# Recognizing a mixed apolar and charged surface on a UPF0201 protein

A surface that mixes hydrophobic patches with charged side chains poses a double problem. A binder gains by covering the apolar parts, but it must also compensate any polar group that it strips of water. The UPF0201 protein CXX67_07750 from Nitrososphaerota presents such a surface, approached here by a helical minibinder of 80 residues. All structures and binding effects described are computed predictions, not measurements.

Target sequence: MRSLDVNCKVSAFCTINASEDMEKVRTAVSNILTDMDEKITGDSLVVNSSNYESLTKIYETMRSRRTKSAYRRHLMRNMAKDSTWFYLNKQAAFANVIALCDEADESPLGPIKVVLHSKNIEDVIDWLVSDAE

Starting binder: SKEERIERAKRRLRVMILLNRYFGGNGGITEEQFAKIAKRIFPELSDEEIKKIIKEELQKPPPEDKAALVLAAKEVLIKI

Modelled complex:
Amino acid sequence: MRSLDVNCKVSAFCTINASEDMEKVRTAVSNILTDMDEKITGDSLVVNSSNYESLTKIYETMRSRRTKSAYRRHLMRNMAKDSTWFYLNKQAAFANVIALCDEADESPLGPIKVVLHSKNIEDVIDWLVSDAE
Amino acid sequence: SKEERIERAKRRLRVMILLNRYFGGNGGITEEQFAKIAKRIFPELSDEEIKKIIKEELQKPPPEDKAALVLAAKEVLIKI
Repeated sequence: MRSLDVNCKVSAFCTINASEDMEKVRTAVSNILTDMDEKITGDSLVVNSSNYESLTKIYETMRSRRTKSAYRRHLMRNMAKDSTWFYLNKQAAFANVIALCDEADESPLGPIKVVLHSKNIEDVIDWLVSDAE
Repeated sequence: SKEERIERAKRRLRVMILLNRYFGGNGGITEEQFAKIAKRIFPELSDEEIKKIIKEELQKPPPEDKAALVLAAKEVLIKI
């Protein structure tokens, strides 16, 4: 994974529905984001890190030309001044598969919402979806 | 082709059902909820086809082989 020269905060959010095993939801998130600080808030799992290296597995998924194009479209569409976001399939994440969702309801029982915060968010997006190693 | 798109949609639906069974523990989502989601995601499949596929997958043994499930999900759910 290339180094990132700007600050980036990584957050993720997903629901823990009454029918779900909380430990499986935690596993789903930990399978796709490393070294996160976890907090249960009501019926939601919230994870945070100020270290962009938490994105290692997602970064490697984005190295595929076809995958990269899909992620670029979502990252650019969802970009605000200092942030962007995308959805991942929660059930696929439990199986250790990083699968982008076009819409939240493509993930049964709700998606994992990954949010990136940076004063240099365009640099973060370029870093994620560049053709470089 | 139209036929290729329909077959791809069927494979994706089967993997989503398997993931729900593997993930769900004490239930996952209901058959009715899954059918509604499936129709929204796969408009090329008829309601009859969706119900048939769900019924077929539920008659199979529960998924126990994580490695086979992971491989199937990678081949089918990673978007182009």

Each variant is made from the incumbent, the best design so far, and compared with it. Target residues are always identified as such; all others belong to the binder.

## Leu19Val/Arg40Lys

Leu19, in helix 1, rests against target Gln91 and Ala92, while Arg40, in helix 2, forms a salt bridge with target Asp105. Per the model, binding after Leu19Val/Arg40Lys moves downward relative to the incumbent. No reliable bound structure emerges, so any explanation is an inference: valine may fall short of the patch, and lysine keeps the charge but not the hydrogen-bonding geometry of arginine.

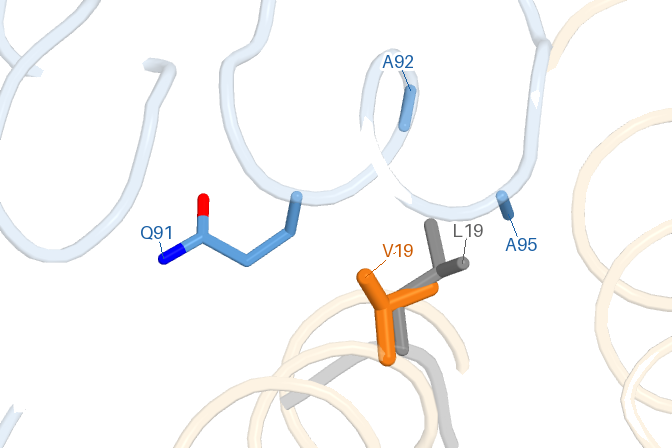
Leu19Val beside target Gln91, Ala92 and Ala95, with the old side chain gray, the new one orange and target residues blue. Dashes in these pictures mark polar contacts in a single prediction; only those that persist from model to model count as bonds in the text.

## Leu19Val/Val70Ile

The same substitution at Leu19 now accompanies one at Val70, a helix 4 residue lying against target Ala95. Once Leu19Val/Val70Ile is in the sequence, predicted affinity is lower. The new contacts are uncertain. The recurrence of Leu19Val casts suspicion on the shorter side chain, although the added bulk at position 70 could also contribute.

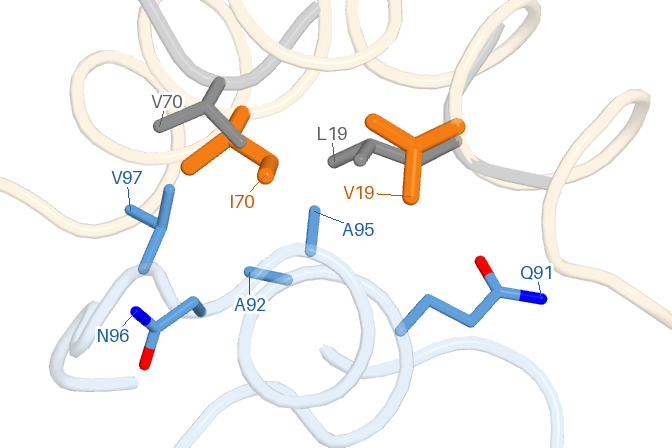
Leu19Val/Val70Ile laid onto the incumbent's pose, near target Gln91, Ala92, Ala95 and Val97.

## Leu19Thr/Gly28Leu

Threonine replaces Leu19, and leucine replaces Gly28, a loop residue that grazes target Leu109. The computed outcome for engagement of the target is a loss, with no settled binding geometry. Like valine, threonine is short and β-branched, which may weaken both helix 1 and its reach toward target Ala92.

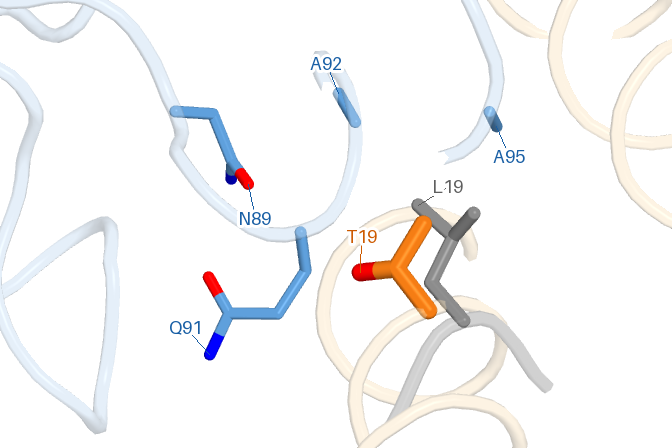
Leu19Thr with target Asn89, Gln91, Ala92 and Ala95.

## Phe23Leu/Lys66Ile

Phe23, in helix 1, sits among target Glu20, Lys24, Lys90, Gln91 and Phe94. Lys66, in helix 4, only brushes target Phe94 and Ala95. Per the model, Phe23Leu/Lys66Ile probably lowers affinity. The variant cannot be placed reliably, but leucine plausibly covers this cluster less well than a flat ring does.

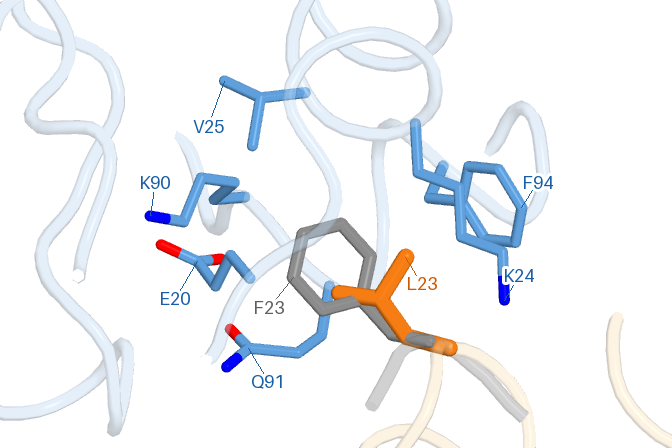
Phe23Leu among target Glu20, Lys24, Lys90, Gln91 and Phe94.

## Met16Phe/Lys79Glu

Met16, in helix 1, contacts target Pro108. Near the C terminus, Lys79 lies against target Leu100 and pairs with target Asp102 and Glu106. With Met16Phe/Lys79Glu in this binder, predicted binding goes down. No dependable complex results. Placing a carboxylate beside acidic groups is a likely cost, and rigid phenylalanine may adapt less readily than methionine.

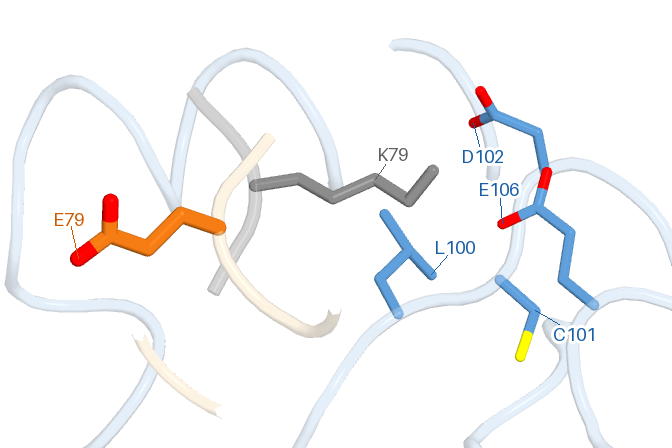
Lys79Glu with target Leu100, Asp102 and Glu106.

## Phe34Asn/Ile78Leu

Both original residues make only glancing contact, Phe34 in helix 2 with target Pro108, and Ile78 in helix 4 with target Thr67 and Ile98. Modelled binding after Phe34Asn/Ile78Leu falls below that of the incumbent. The bound arrangement is unresolved, and such marginal contacts do not explain the loss.

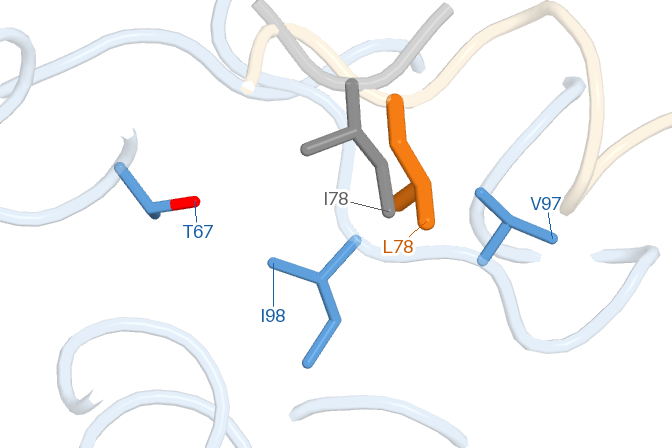
Ile78Leu near target Thr67, Val97 and Ile98.

## Phe23Val/Ala73Gly

This variant exchanges the Phe23 ring for valine and removes the methyl group of Ala73, which meets target Val97 from helix 4. With both in place, affinity is expected to be lower. The model offers no firm structure. Both substitutions remove apolar surface, and glycine may also loosen the helix.

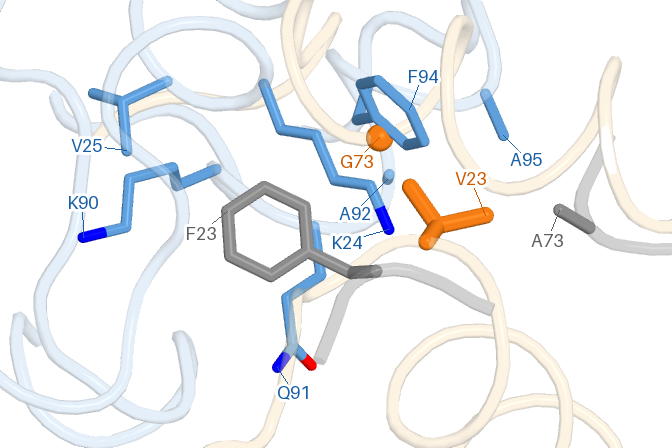
Phe23Val/Ala73Gly superposed on the incumbent's pose, with target Lys24, Gln91, Ala92 and Phe94.

## Asn26Leu/Ile41Tyr

Loop residue Asn26 has no consistent partner on the target, whereas Ile41, in helix 2, leans on target Glu106. The predicted result of Asn26Leu/Ile41Tyr is a loss of engagement. Its contacts cannot be assigned; tyrosine may be too bulky here, or leucine may suit the loop poorly.

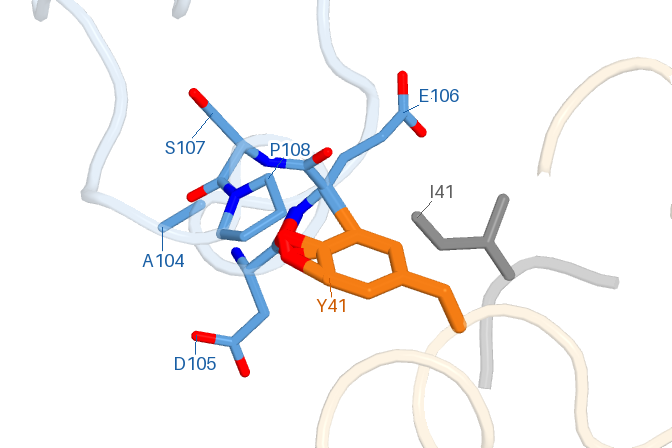
Ile41Tyr beside target Asp105, Glu106 and Pro108.

## Met16Leu/Gly28Thr

Met16 and Gly28 face neighboring residues of a target loop, Pro108 and Leu109, the glycine making only faint contact. According to the model, Met16Leu/Gly28Thr probably reduces affinity, so the starting design remains the incumbent. No clear docking emerges. Both replacements of Gly28 accompany losses, perhaps because the binder's loop needs the backbone freedom of glycine.

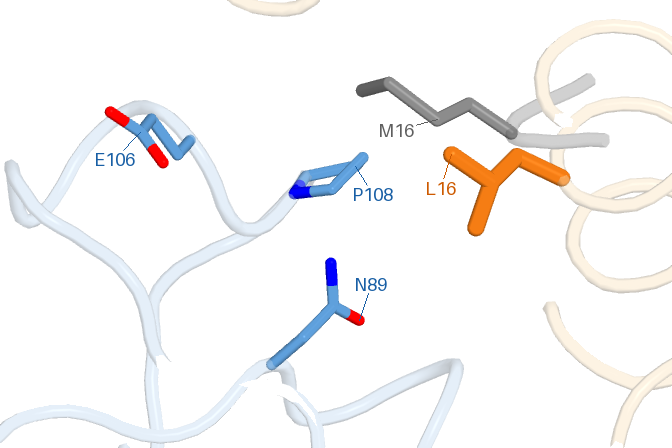
Met16Leu with target Asn89, Glu106 and Pro108.

## Phe23Tyr/Ile29Leu

Phe23, whose neighbors include target Glu20 and Lys24, acquires a hydroxyl group. Ile29, a loop residue covering target Pro108 and Leu109, becomes its isomer leucine. With Phe23Tyr/Ile29Leu, predicted binding goes up greatly. The variant becomes the incumbent, and both substitutions are carried forward.

Tyr23 nestles against target Glu20, Lys24, Gln91, Phe94 and Leu109. It also forms a hydrogen bond to target Glu20 and a backbone hydrogen bond with target Lys24. Leu29 keeps the partners of isoleucine. Elsewhere, Tyr22 gains contact with target Ala95, Val70 with target Val97, and Ile78 with target Arg65.

Tyrosine probably suits this partly polar site because it preserves aromatic packing while satisfying nearby hydrogen-bonding groups. The substitutions arrive together, however, so Leu29 may share the credit.

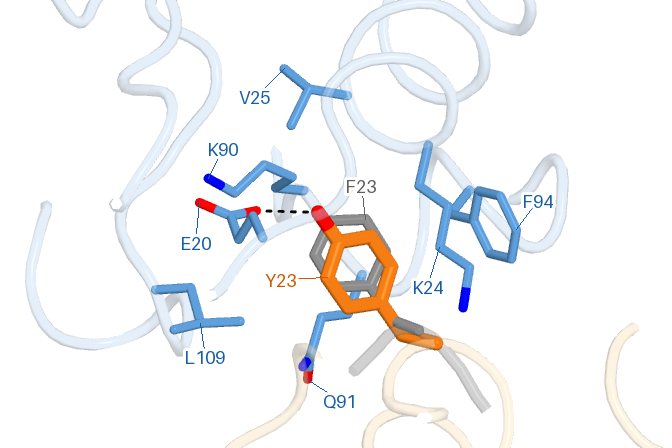
Phe23Tyr among target Glu20, Lys24, Gln91, Phe94 and Leu109.

## Tyr23Ile/Leu29Met

The same positions change again: Tyr23, bonded to target Glu20, and Leu29, over target Pro108 and Leu109. Per the model, binding after Tyr23Ile/Leu29Met moves sharply downward from the new incumbent. The complex is no longer well defined. Isoleucine supplies neither ring nor hydroxyl, a plausible cause, though flexible methionine may add to the cost.

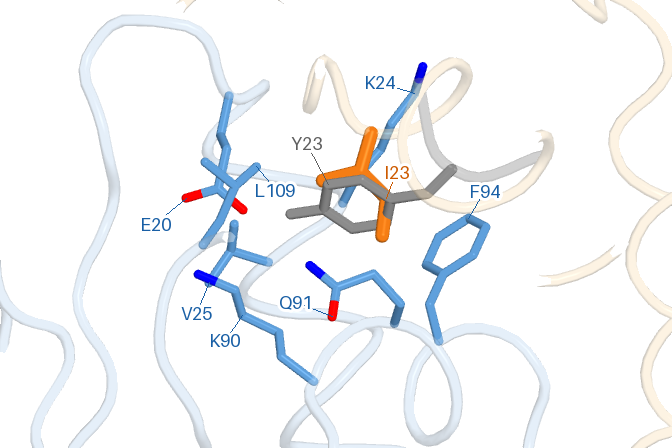
Tyr23Ile with target Glu20, Lys24, Phe94 and Leu109.

## Gly24Asn/Arg40Tyr

Gly24, just beyond helix 1, lightly touches target Lys24, and Arg40 pairs with target Asp105. Once Gly24Asn/Arg40Tyr is in the sequence, computed affinity is much lower, and the binder's placement is uncertain. Neutral tyrosine cannot maintain the salt bridge, while asparagine may crowd the turn out of the helix.

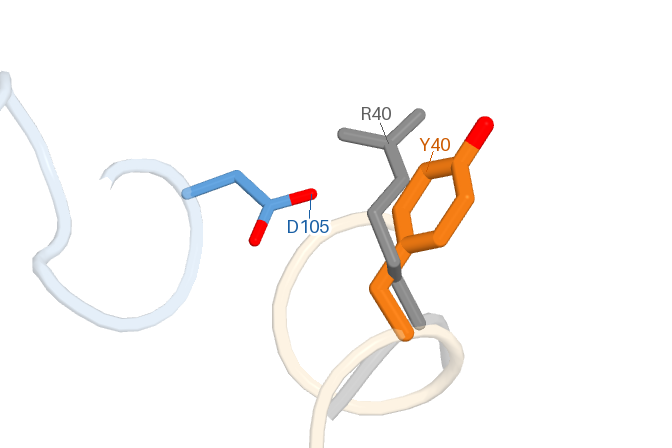
Arg40Tyr laid onto the incumbent's pose beside target Asp105.

## Tyr22Val/Tyr23Leu

Tyr22 covers target Phe94 and Ala95, and its neighbor Tyr23 also contacts that phenylalanine. The modelled outcome of Tyr22Val/Tyr23Leu is a large loss of engagement. No trustworthy structure remains to inspect, but removing adjacent rings probably takes away much of the surface that helix 1 offers the target.

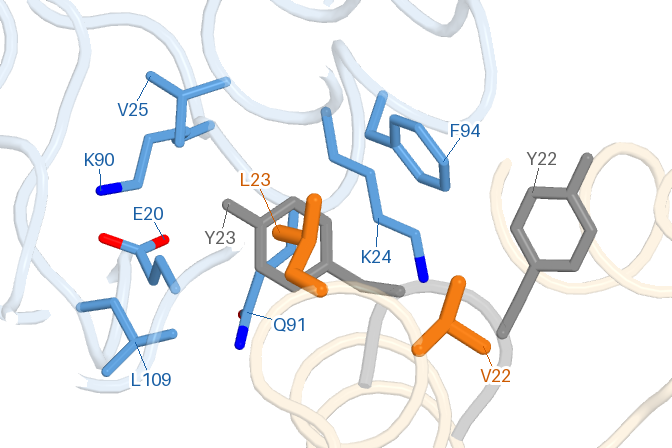
Tyr22Val/Tyr23Leu near target Glu20, Lys24, Gln91 and Phe94.

## Asn20His/Ala73Trp

Asn20, in helix 1, hydrogen-bonds to target Gln91, and Ala73 sits against target Val97. Per the model, Asn20His/Ala73Trp probably lowers affinity by a wide margin. The new contacts are unknown. An indole in place of a methyl group could hold the surfaces apart, and histidine may miss the hydrogen bond.

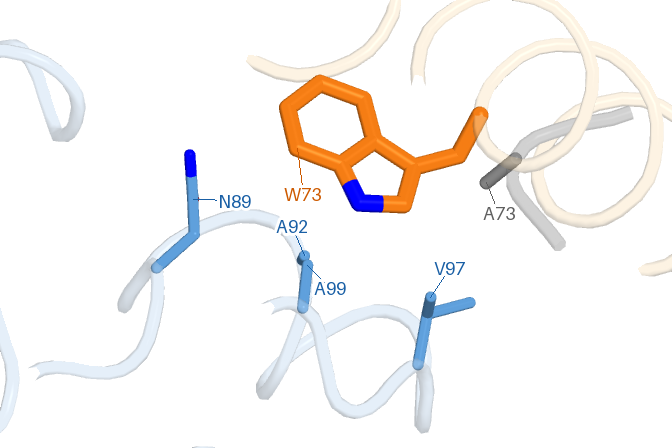
Ala73Trp with target Asn89, Ala92, Val97 and Ala99.

## Tyr23Phe/Ala73Tyr

Position 23, facing target Glu20, returns to phenylalanine, while tyrosine replaces Ala73 opposite target Val97. With these substitutions, predicted binding goes down steeply, and no definite bound geometry appears. The missing hydroxyl and crowding at position 73 may both matter. Smaller and larger replacements of Ala73 all accompany losses, consistent with a close fit around its methyl group.

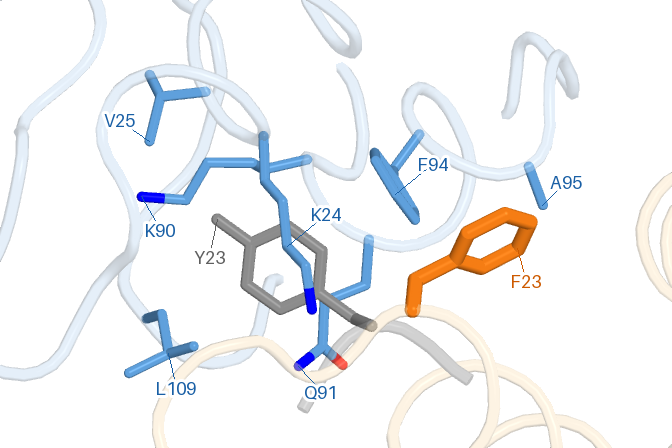
Tyr23Phe superposed on the incumbent's pose, with target Lys24, Gln91, Phe94 and Leu109.

## Tyr23Ile/Leu69Val

Isoleucine again replaces Tyr23, now alongside a substitution at Leu69, a helix 4 residue that skims target Ala95. Modelled binding after Tyr23Ile/Leu69Val moves far below that of the incumbent. The interface is unresolved, but large losses with different companion substitutions point toward Tyr23Ile as a common cause.

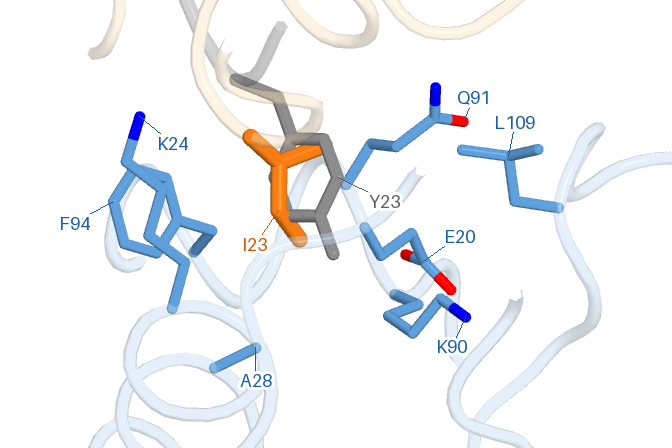
Tyr23Ile among target Glu20, Lys24, Ala28, Gln91 and Phe94.

## Tyr23Phe/Gly27Ser

Here Tyr23Phe is paired with serine at Gly27, a loop residue in slight contact with target Ser19, Glu20 and Leu109. Once both are present, predicted affinity is lower.

This complex is defined well enough to examine. Phe23 occupies much the same site as tyrosine, but without its hydrogen bonds to target Glu20 and Lys24, and Ser27 grazes only target Ser19. Met16 loses contact with target Pro108, Leu19 with target Ala92, and Tyr22 with target Ala95. In exchange, Phe34 meets target Pro108, and Tyr22 gains packing and a backbone hydrogen bond with target Lys24. The rearrangement suggests that the hydroxyl helps to position helix 1, although serine could also play a part.

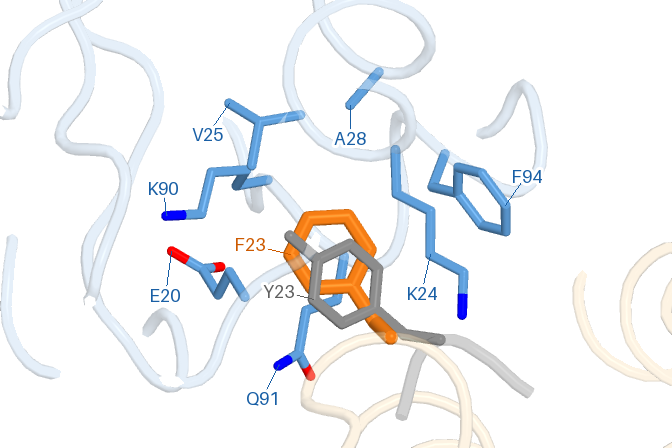
Tyr23Phe with target Glu20, Lys24, Val25, Lys90, Gln91 and Phe94.

## Tyr23Phe/Lys79Pro

Tyr23Phe now accompanies proline at Lys79, which in the incumbent makes a salt bridge to target Asp102 and a backbone hydrogen bond with target Tyr71. The predicted outcome for engagement is a severe loss, leaving no reliable complex. Proline removes the charge and constrains the backbone, which may compound the absence of the hydroxyl.

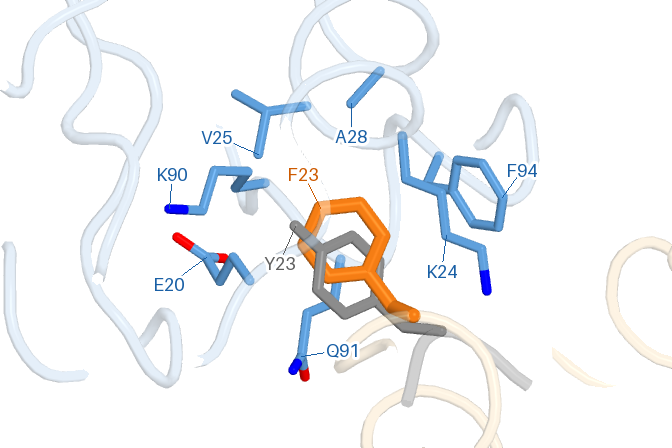
Tyr23Phe beside target Glu20, Lys24, Ala28 and Phe94.

## Leu69Ile/Ile80Val

Leu69 lies at the fringe of target Ala95, and the terminal Ile80 loosely touches target Arg66, Thr67 and Tyr71. Per the model, Leu69Ile/Ile80Val probably boosts affinity, and the variant becomes the incumbent.

Ile69 still only skims target Ala95, and Val80 brushes target Ala70. Elsewhere, Arg12 gains a salt bridge to target Glu106, and Ile78 shifts from target Arg65 to target Thr67. The substituted residues' own contacts do not explain the gain. A small adjustment in how the helices sit is possible, and neither substitution can be credited alone.

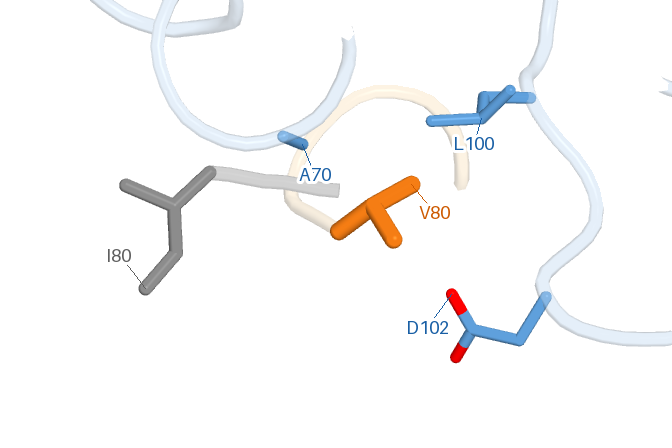
Ile80Val near target Ala70, Leu100 and Asp102, with the previous binder laid onto the new pose.

## What the target asks of a binder

The best design overall carries Phe23Tyr/Ile29Leu/Leu69Ile/Ile80Val and is predicted to bind far better than the start, through a confidently modelled interface.

Final sequence: SKEERIERAKRRLRVMILLNRYYGGNGGLTEEQFAKIAKRIFPELSDEEIKKIIKEELQKPPPEDKAAIVLAAKEVLIKV

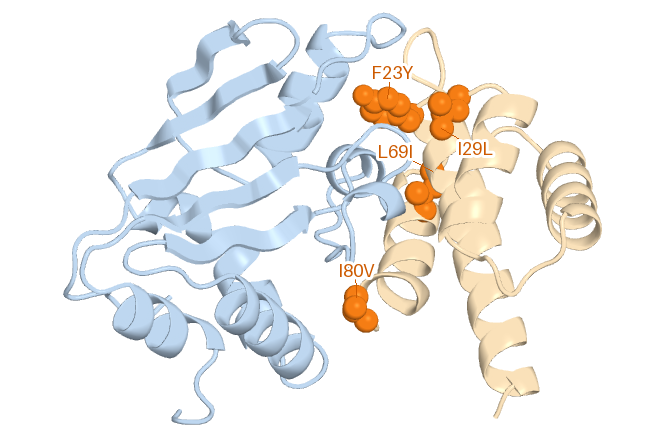
The final complex, with the target pale blue, the binder pale orange and side chains that differ from the start as orange spheres.

The predictions favor, most clearly, tyrosine at position 23, where one residue can both pack against target Phe94 and hydrogen-bond to target Glu20. Helix 1 supports it with aromatic Tyr22, the amide of Asn20 at target Gln91, and Leu19 reaching target Ala92. Apolar Met16 and Leu29 cover the target's Pro108 loop, while Val70, a small Ala73 and Lys74 surround target Val97. Positive charges complement the acidic stretch, with Arg40 at target Asp105 and Arg12 at target Glu106. Ile69 and Val80 are favored as a pair at the periphery.

The predictions disfavor variants with aliphatic residues or phenylalanine at position 23, short branched residues at 19, glycine or large rings at 73, replacements for the loop glycines at 24, 27 and 28, or loss of positive charge at 40 or 79. Because every variant changes two residues, these preferences are inferences, firmest where the same pattern recurs with different companions.